Designing a nanobody against ribonuclease VapC

This site on the bacterial ribonuclease VapC poses a mixed chemical problem: its helices present hydrophobic side chains beside polar and charged ones. Covering the first kind releases ordered water, while burying the second costs energy unless the binder supplies partners.

Target sequence: MTLVDTSVWLDHLRHRNGALVDLLGDDQVACHSFVVGELACGHLRNRREILSLLAALPQADVVEHDEALAFLATHGLPGMGLGWIDVHVLASAVLAGTTLWTLDGSLRRAAQRLRVAY

Starting nanobody sequence: QVQLVESGGGVVQPGRSLRLSCAASGFTFYLSLMGWYRQAPGKQRELVASILEFFGKINYADSVKGRFTISRDNSKNTMYLQMNSLKPEDTAVYYCAKNPLDYDYDAEDYWGQGTQVTVSS

The two are predicted to dock like this:
Amino acid sequence: MTLVDTSVWLDHLRHRNGALVDLLGDDQVACHSFVVGELACGHLRNRREILSLLAALPQADVVEHDEALAFLATHGLPGMGLGWIDVHVLASAVLAGTTLWTLDGSLRRAAQRLRVAY
Amino acid sequence: QVQLVESGGGVVQPGRSLRLSCAASGFTFYLSLMGWYRQAPGKQRELVASILEFFGKINYADSVKGRFTISRDNSKNTMYLQMNSLKPEDTAVYYCAKNPLDYDYDAEDYWGQGTQVTVSS
């Protein structure tokens, strides 16, 4: 099971991402509601269809606000160039024991440090 | 306006092939769950094959696996059903469909008019 970040979804929407399609075909993709929200803030062509497709995927558990703050501090993540959504996505992956797939360099480095990188 | 138009049906001998086409318009094909269904006289309509391109998912009924192939042409917004090694039990009216996704409570099924396939000596 792999949690897929916004950057990978944008890559797939821009042009077919074959590795993502393979994971999707194997039922190995999880979705985070904050990633869906981040995508929804952008200019999505076929917005209704895409949001419906993402809602059909297994949904990662969202950690509580204070849990995410504690996670950030406990793992020494301040100063690594992570946004708040990145922290949430990373925390959800660690909590669930899943891998995290991202094309963002900062988030990938954090995922590698926490041994959840795809 | 969703429109689905089937073509390519006909009368063929057992063991021969046919290729059905479904020309689609009024929606985004590669994001939609598309299917081929068939209905023999006195029987219920049954799913033959389905495709959801965005997730790379293709499904076949057990009775047609290995003989039928679903495919599409993005440039033409057209879905195909290649039917090889046809048997008399494949005789039916074949329908193209746009189906709702399982979680999509607002979507409706859309159907083509159907195309007759007859497999007989």

Every structure and outcome here is computed, and none rests on a binding measurement. Residues are numbered sequentially along each chain, without an antibody scheme. Each candidate edits the incumbent, the best nanobody so far, and is compared with it.

What does K57W in CDR2 do?

Prediction: The candidate is more likely to bind, by the model, and becomes the incumbent. Lysine's salt bridge with target D27 gives way to tryptophan's hydrogen bond to the backbone of target L24 and contact with target L57. In this setting, burying a ring may be worth more than pairing charges.

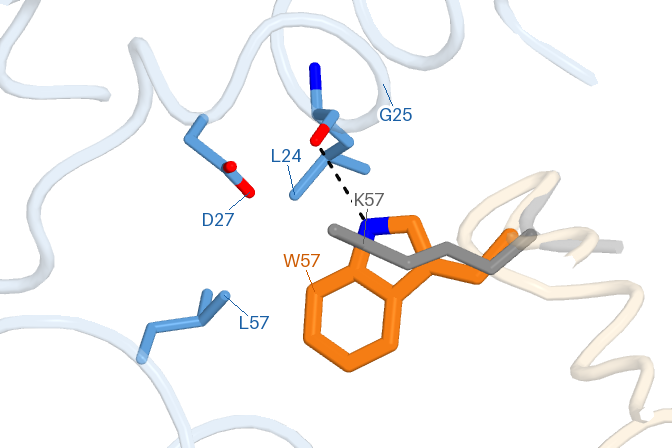
K57W near target L24, G25, D27 and L57, with the old side chain gray, the new one orange and target residues blue. Dashes in these pictures mark polar contacts in a single prediction; some don't hold up in repeat predictions, and the text doesn't count them.

How does F55S+G56N+L101V fare?

Prediction: Binding becomes far less likely, and the model cannot place the nanobody reliably. In the incumbent, F55 nestles against target W9, L24, L53 and L57, G56 grazes target V21, and L101 in CDR3 meets target L53. Losing the aromatic ring is a plausible cause, though no edit is isolated.

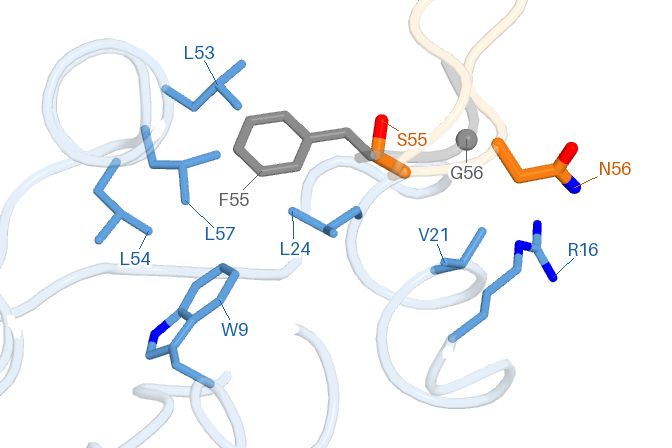
F55S+G56N laid onto the incumbent's pose, with target W9, R16, V21, L24, L53, L54 and L57.

What about G56S alone?

Prediction: This candidate is far less likely to bind and has no dependable modelled position. Glycine's faint contact with target V21 does not explain so large an effect.

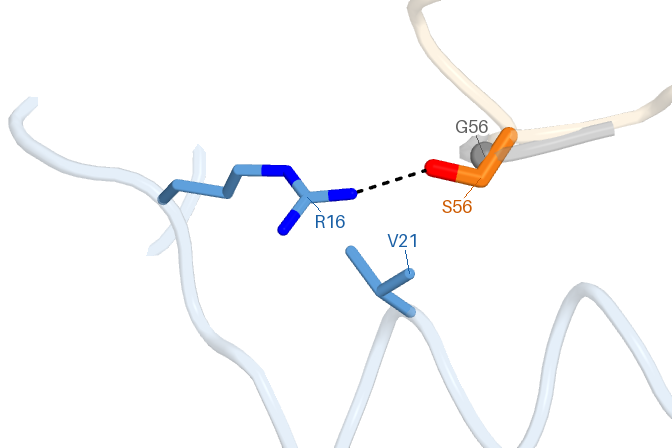
G56S beside target R16 and V21.

What follows from T28V+E53Y+F54D?

Prediction: The model finds binding much less likely and settles on no clear complex. The incumbent's T28 in CDR1 hydrogen-bonds to target N46, and its E53 in CDR2 forms a salt bridge with target R16. Its F54 lies against target H12, L13 and L53, with a backbone hydrogen bond to that histidine. Removing two polar partners could hurt, as could placing a charge among leucines.

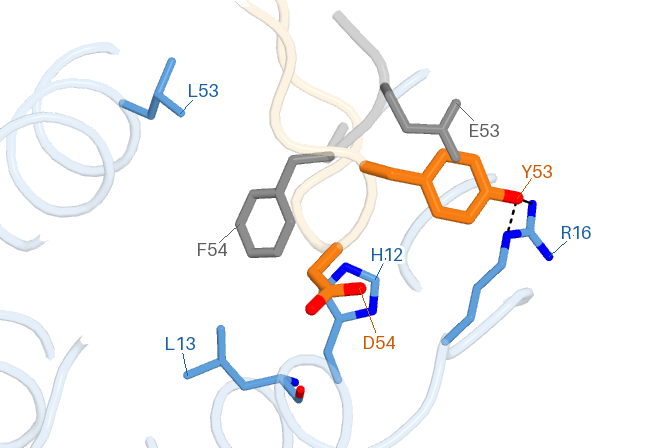
E53Y+F54D with target H12, L13, R16 and L53.

How does T28S+L31T+D106Q compare?

Prediction: It is far less likely to bind, and its placement is uncertain. Binder L31 in CDR1 spans target N46, E49, I50 and L53, which a smaller, polar threonine may cover poorly. The other edits could contribute by disturbing the hydrogen bond to target N46 and a glancing CDR3 contact with target R48.

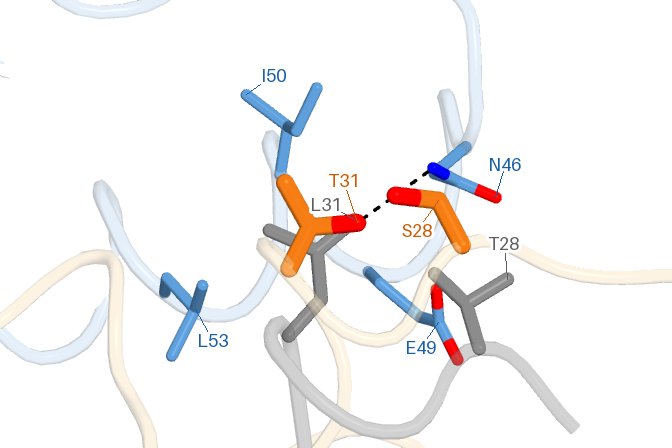
T28S+L31T with target N46, E49, I50 and L53.

What happens with L52F+F54Q+L101Y?

Prediction: The modelled chance of binding falls sharply, leaving no trustworthy structure. All three original side chains touch target L53. Enlarging two and making the third polar probably spoils the fit around that leucine.

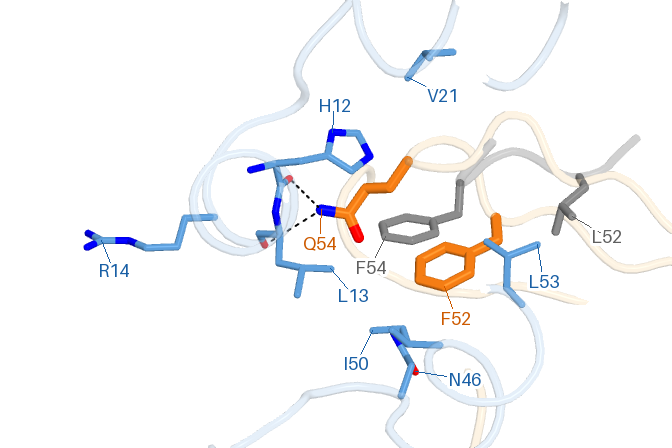
L52F+F54Q with target residues including H12, L13, I50 and L53.

And T28D+F29P+L52N?

Prediction: Binding is far less likely, with no reliable arrangement of the chains. The edits replace a hydrogen-bond partner of target N46 and a hydrophobic partner of target L53. Binder F29 has no steady target contact, but proline there might distort CDR1.

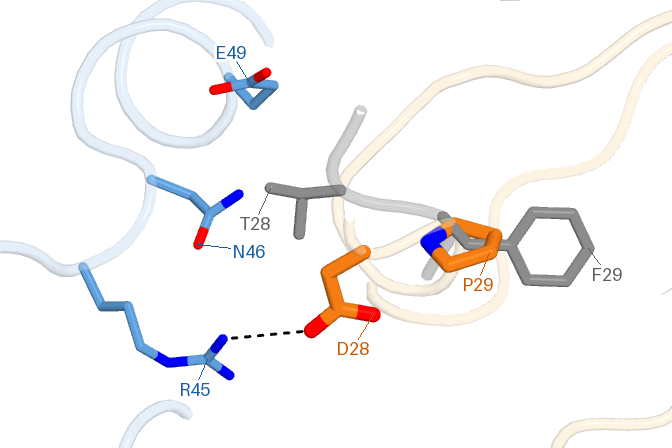
T28D+F29P near target R45, N46 and E49.

What does adding a hydroxyl through F55Y do?

Prediction: The nanobody becomes far less likely to bind, and the model is unsure where it sits. Phenylalanine contacts target W9, L24, L53 and L57, a hydrophobic cluster that may offer the hydroxyl neither room nor a partner.

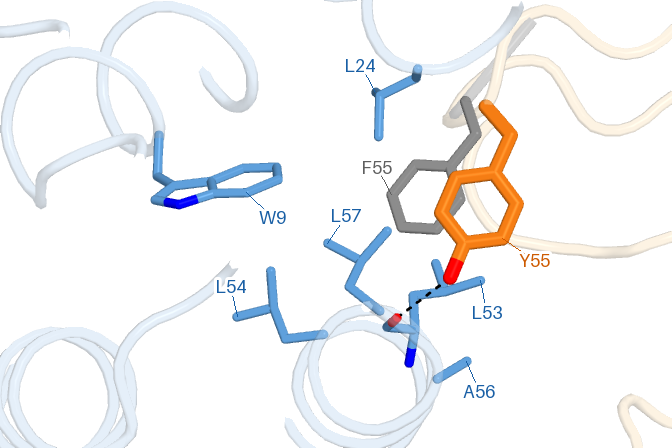
F55Y among target W9, L24, L53, L54, A56 and L57.

How does D104S in CDR3 fare?

Prediction: Binding is about as likely as before, so the incumbent stays. Aspartate forms a salt bridge with target R48, whereas serine makes no lasting contact. The charge pair may gain little over leaving both partners in water.

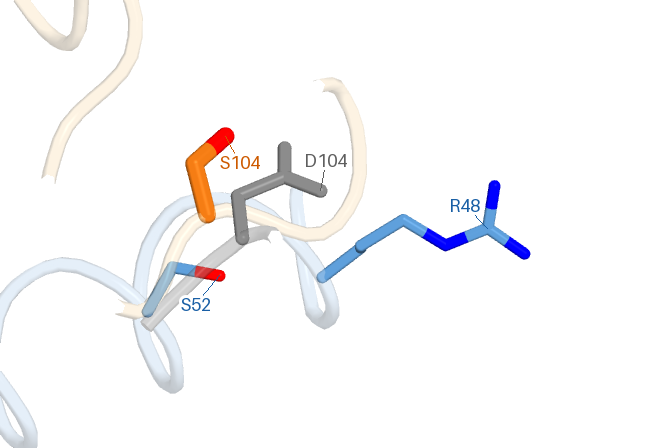
D104S beside target R48 and S52.

What comes of M34L+D102P+D106E?

Prediction: The model rates this candidate more likely to bind, and all three edits carry forward. In CDR3, P102 rests against target A56, where aspartate had no steady contact. Binder E106, one carbon longer than aspartate, turns a marginal touch on target R48 into a salt bridge. Position 34 in CDR1 has no steady target contact before or after. Either new contact could help, but the credit cannot be divided.

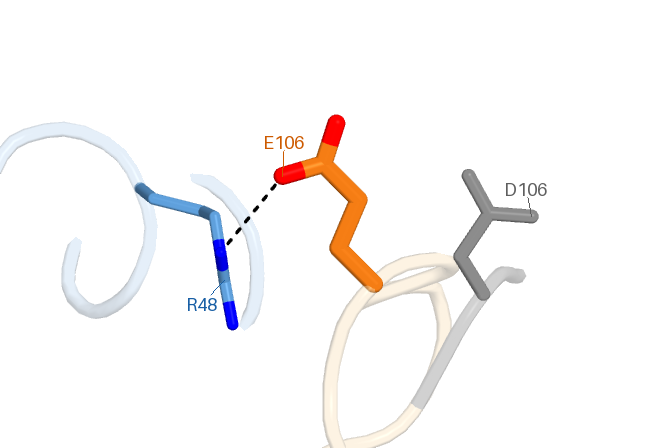
D106E beside target R48.

What does G56S do in this incumbent?

Prediction: It makes binding less likely. Serine only brushes target V21 and G25, but its neighbors shift. Binder F54 loses its backbone hydrogen bond to target H12 while gaining contact with target I50, and binder F55 leaves target W9. Binder W57 moves its hydrogen bond from target L24 to target D27. Glycine may permit a loop shape that suits these neighbors.

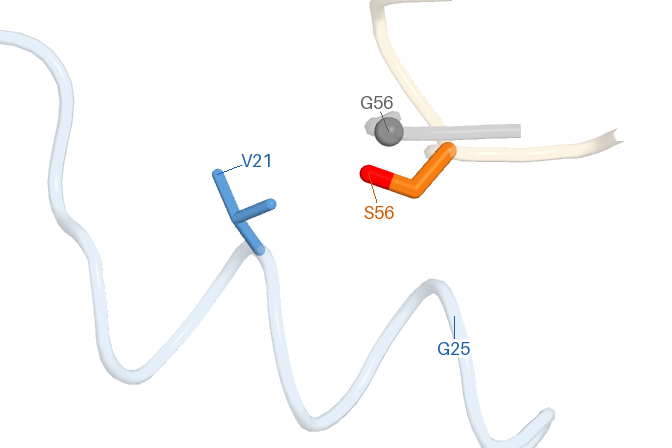
G56S beside target V21 and G25.

How does T28D+L52N+A107G compare?

Prediction: Binding is much less likely, and no convincing complex emerges. The original residues hydrogen-bond to target N46, lie against target L53 and skim target R48, respectively. Asparagine would plausibly be a poor partner for that leucine, though its effect is not isolated.

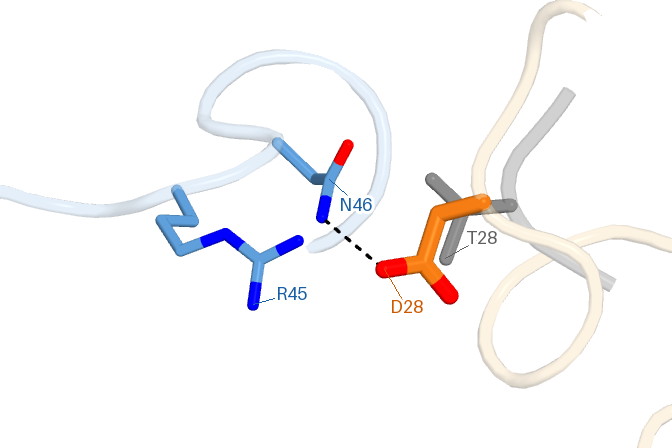
T28D near target R45 and N46.

What happens with T28D+G56S+W57K?

Prediction: This combination is more likely to bind, by the model, and becomes the incumbent. The edited residues' own contacts do not explain why: D28 loses the hydrogen bond to target N46, S56 only grazes target V21 and G25, and the restored K57 gives up tryptophan's contacts with target L24 and L57.

Elsewhere, binder Y30 gains a hydrogen bond to target H12 and contact with target R16, while binder F54 leaves target H12 and L13 for target W9. This rearrangement may supply the gain. G56S is unfavorable alone, so its effect appears to depend on the accompanying edits.

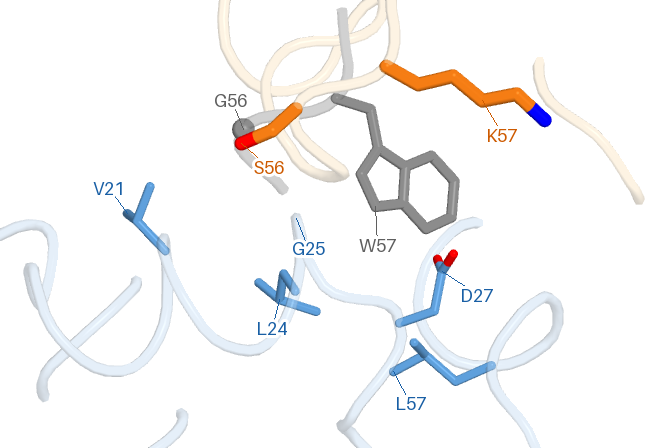
G56S+W57K with target V21, L24, G25, D27 and L57.

What about D28L+S56G+E106T?

Prediction: The candidate is far less likely to bind and cannot be positioned with confidence. The incumbent's D28 and S56 touch the target only lightly, while its E106 has a backbone hydrogen bond with target R48. These contacts do not identify a cause.

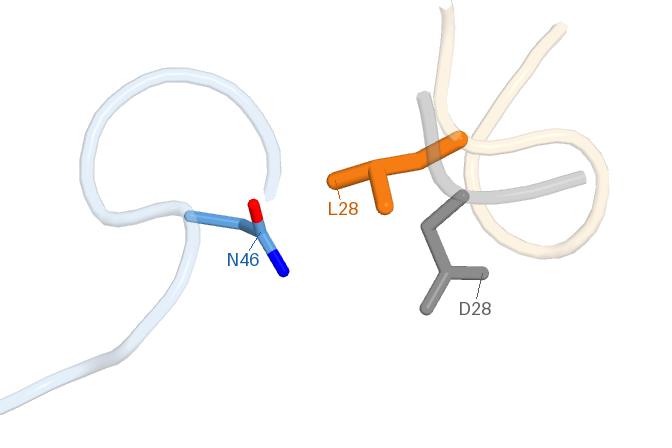
D28L beside target N46.

What does removing a hydroxyl through Y30F in CDR1 do?

Prediction: By the model, binding becomes less likely. The ring still lies against target H12 and R16, but its hydrogen bond to the histidine disappears, suggesting that the hydroxyl matters. Binder F54 also trades contact with target L24 for target H12, and binder K57 gains a hydrogen bond to the backbone of target G25.

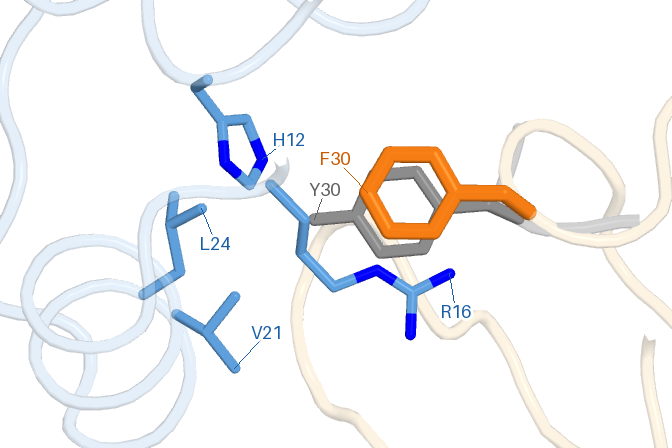
Y30F with target H12, R16, V21 and L24.

How does F55R fare?

Prediction: Binding is far less likely. Arginine forms a salt bridge with target D27 and still touches target L57, but loses target L24, L53 and A56. Binder F54 also parts from target L24. The charge pair apparently cannot repay the lost hydrophobic contact.

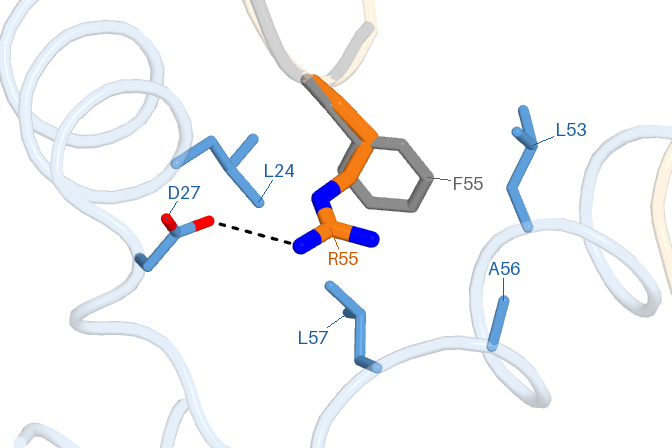
F55R with target L24, D27, L53, A56 and L57.

The best design carries T28D+M34L+G56S+D102P+D106E, with position 57 back to lysine. The model rates it far more likely to bind than the starting nanobody, with moderate confidence in its interface.

Final sequence: QVQLVESGGGVVQPGRSLRLSCAASGFDFYLSLLGWYRQAPGKQRELVASILEFFSKINYADSVKGRFTISRDNSKNTMYLQMNSLKPEDTAVYYCAKNPLPYDYEAEDYWGQGTQVTVSS

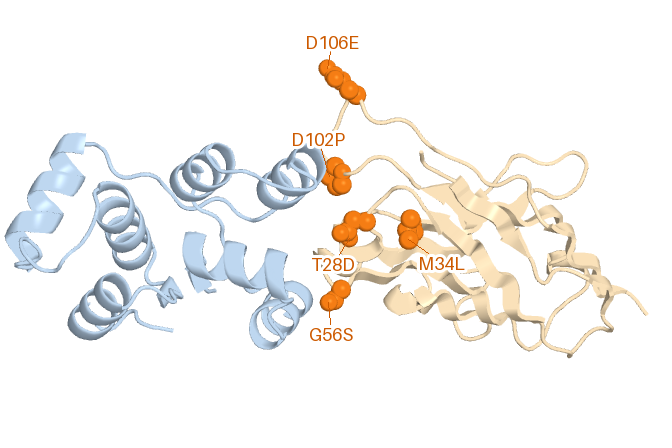
The final complex, with the target pale blue, the binder pale orange and side chains that differ from the start as orange spheres.

The predictions favor a hydrophobic center around target L53, built from binder L31, L52 and L101 and the rings of F54 and F55, which also cover target L24. The evidence is clearest for phenylalanine at 55, since the other four change only alongside further edits.

Around that center, they favor tyrosine at binder position 30, hydrogen-bonded to target H12. Binder E53 pairs with target R16, binder Y103 covers target A55 and A56, and binder D104 and E106 engage target R48, although the aspartate appears dispensable. The predictions argue against a hydroxyl or positive charge at binder position 55 and, less directly, against polar replacements elsewhere in the center. They support D28 and S56 only together with K57, and L34, P102 and E106 only as a set.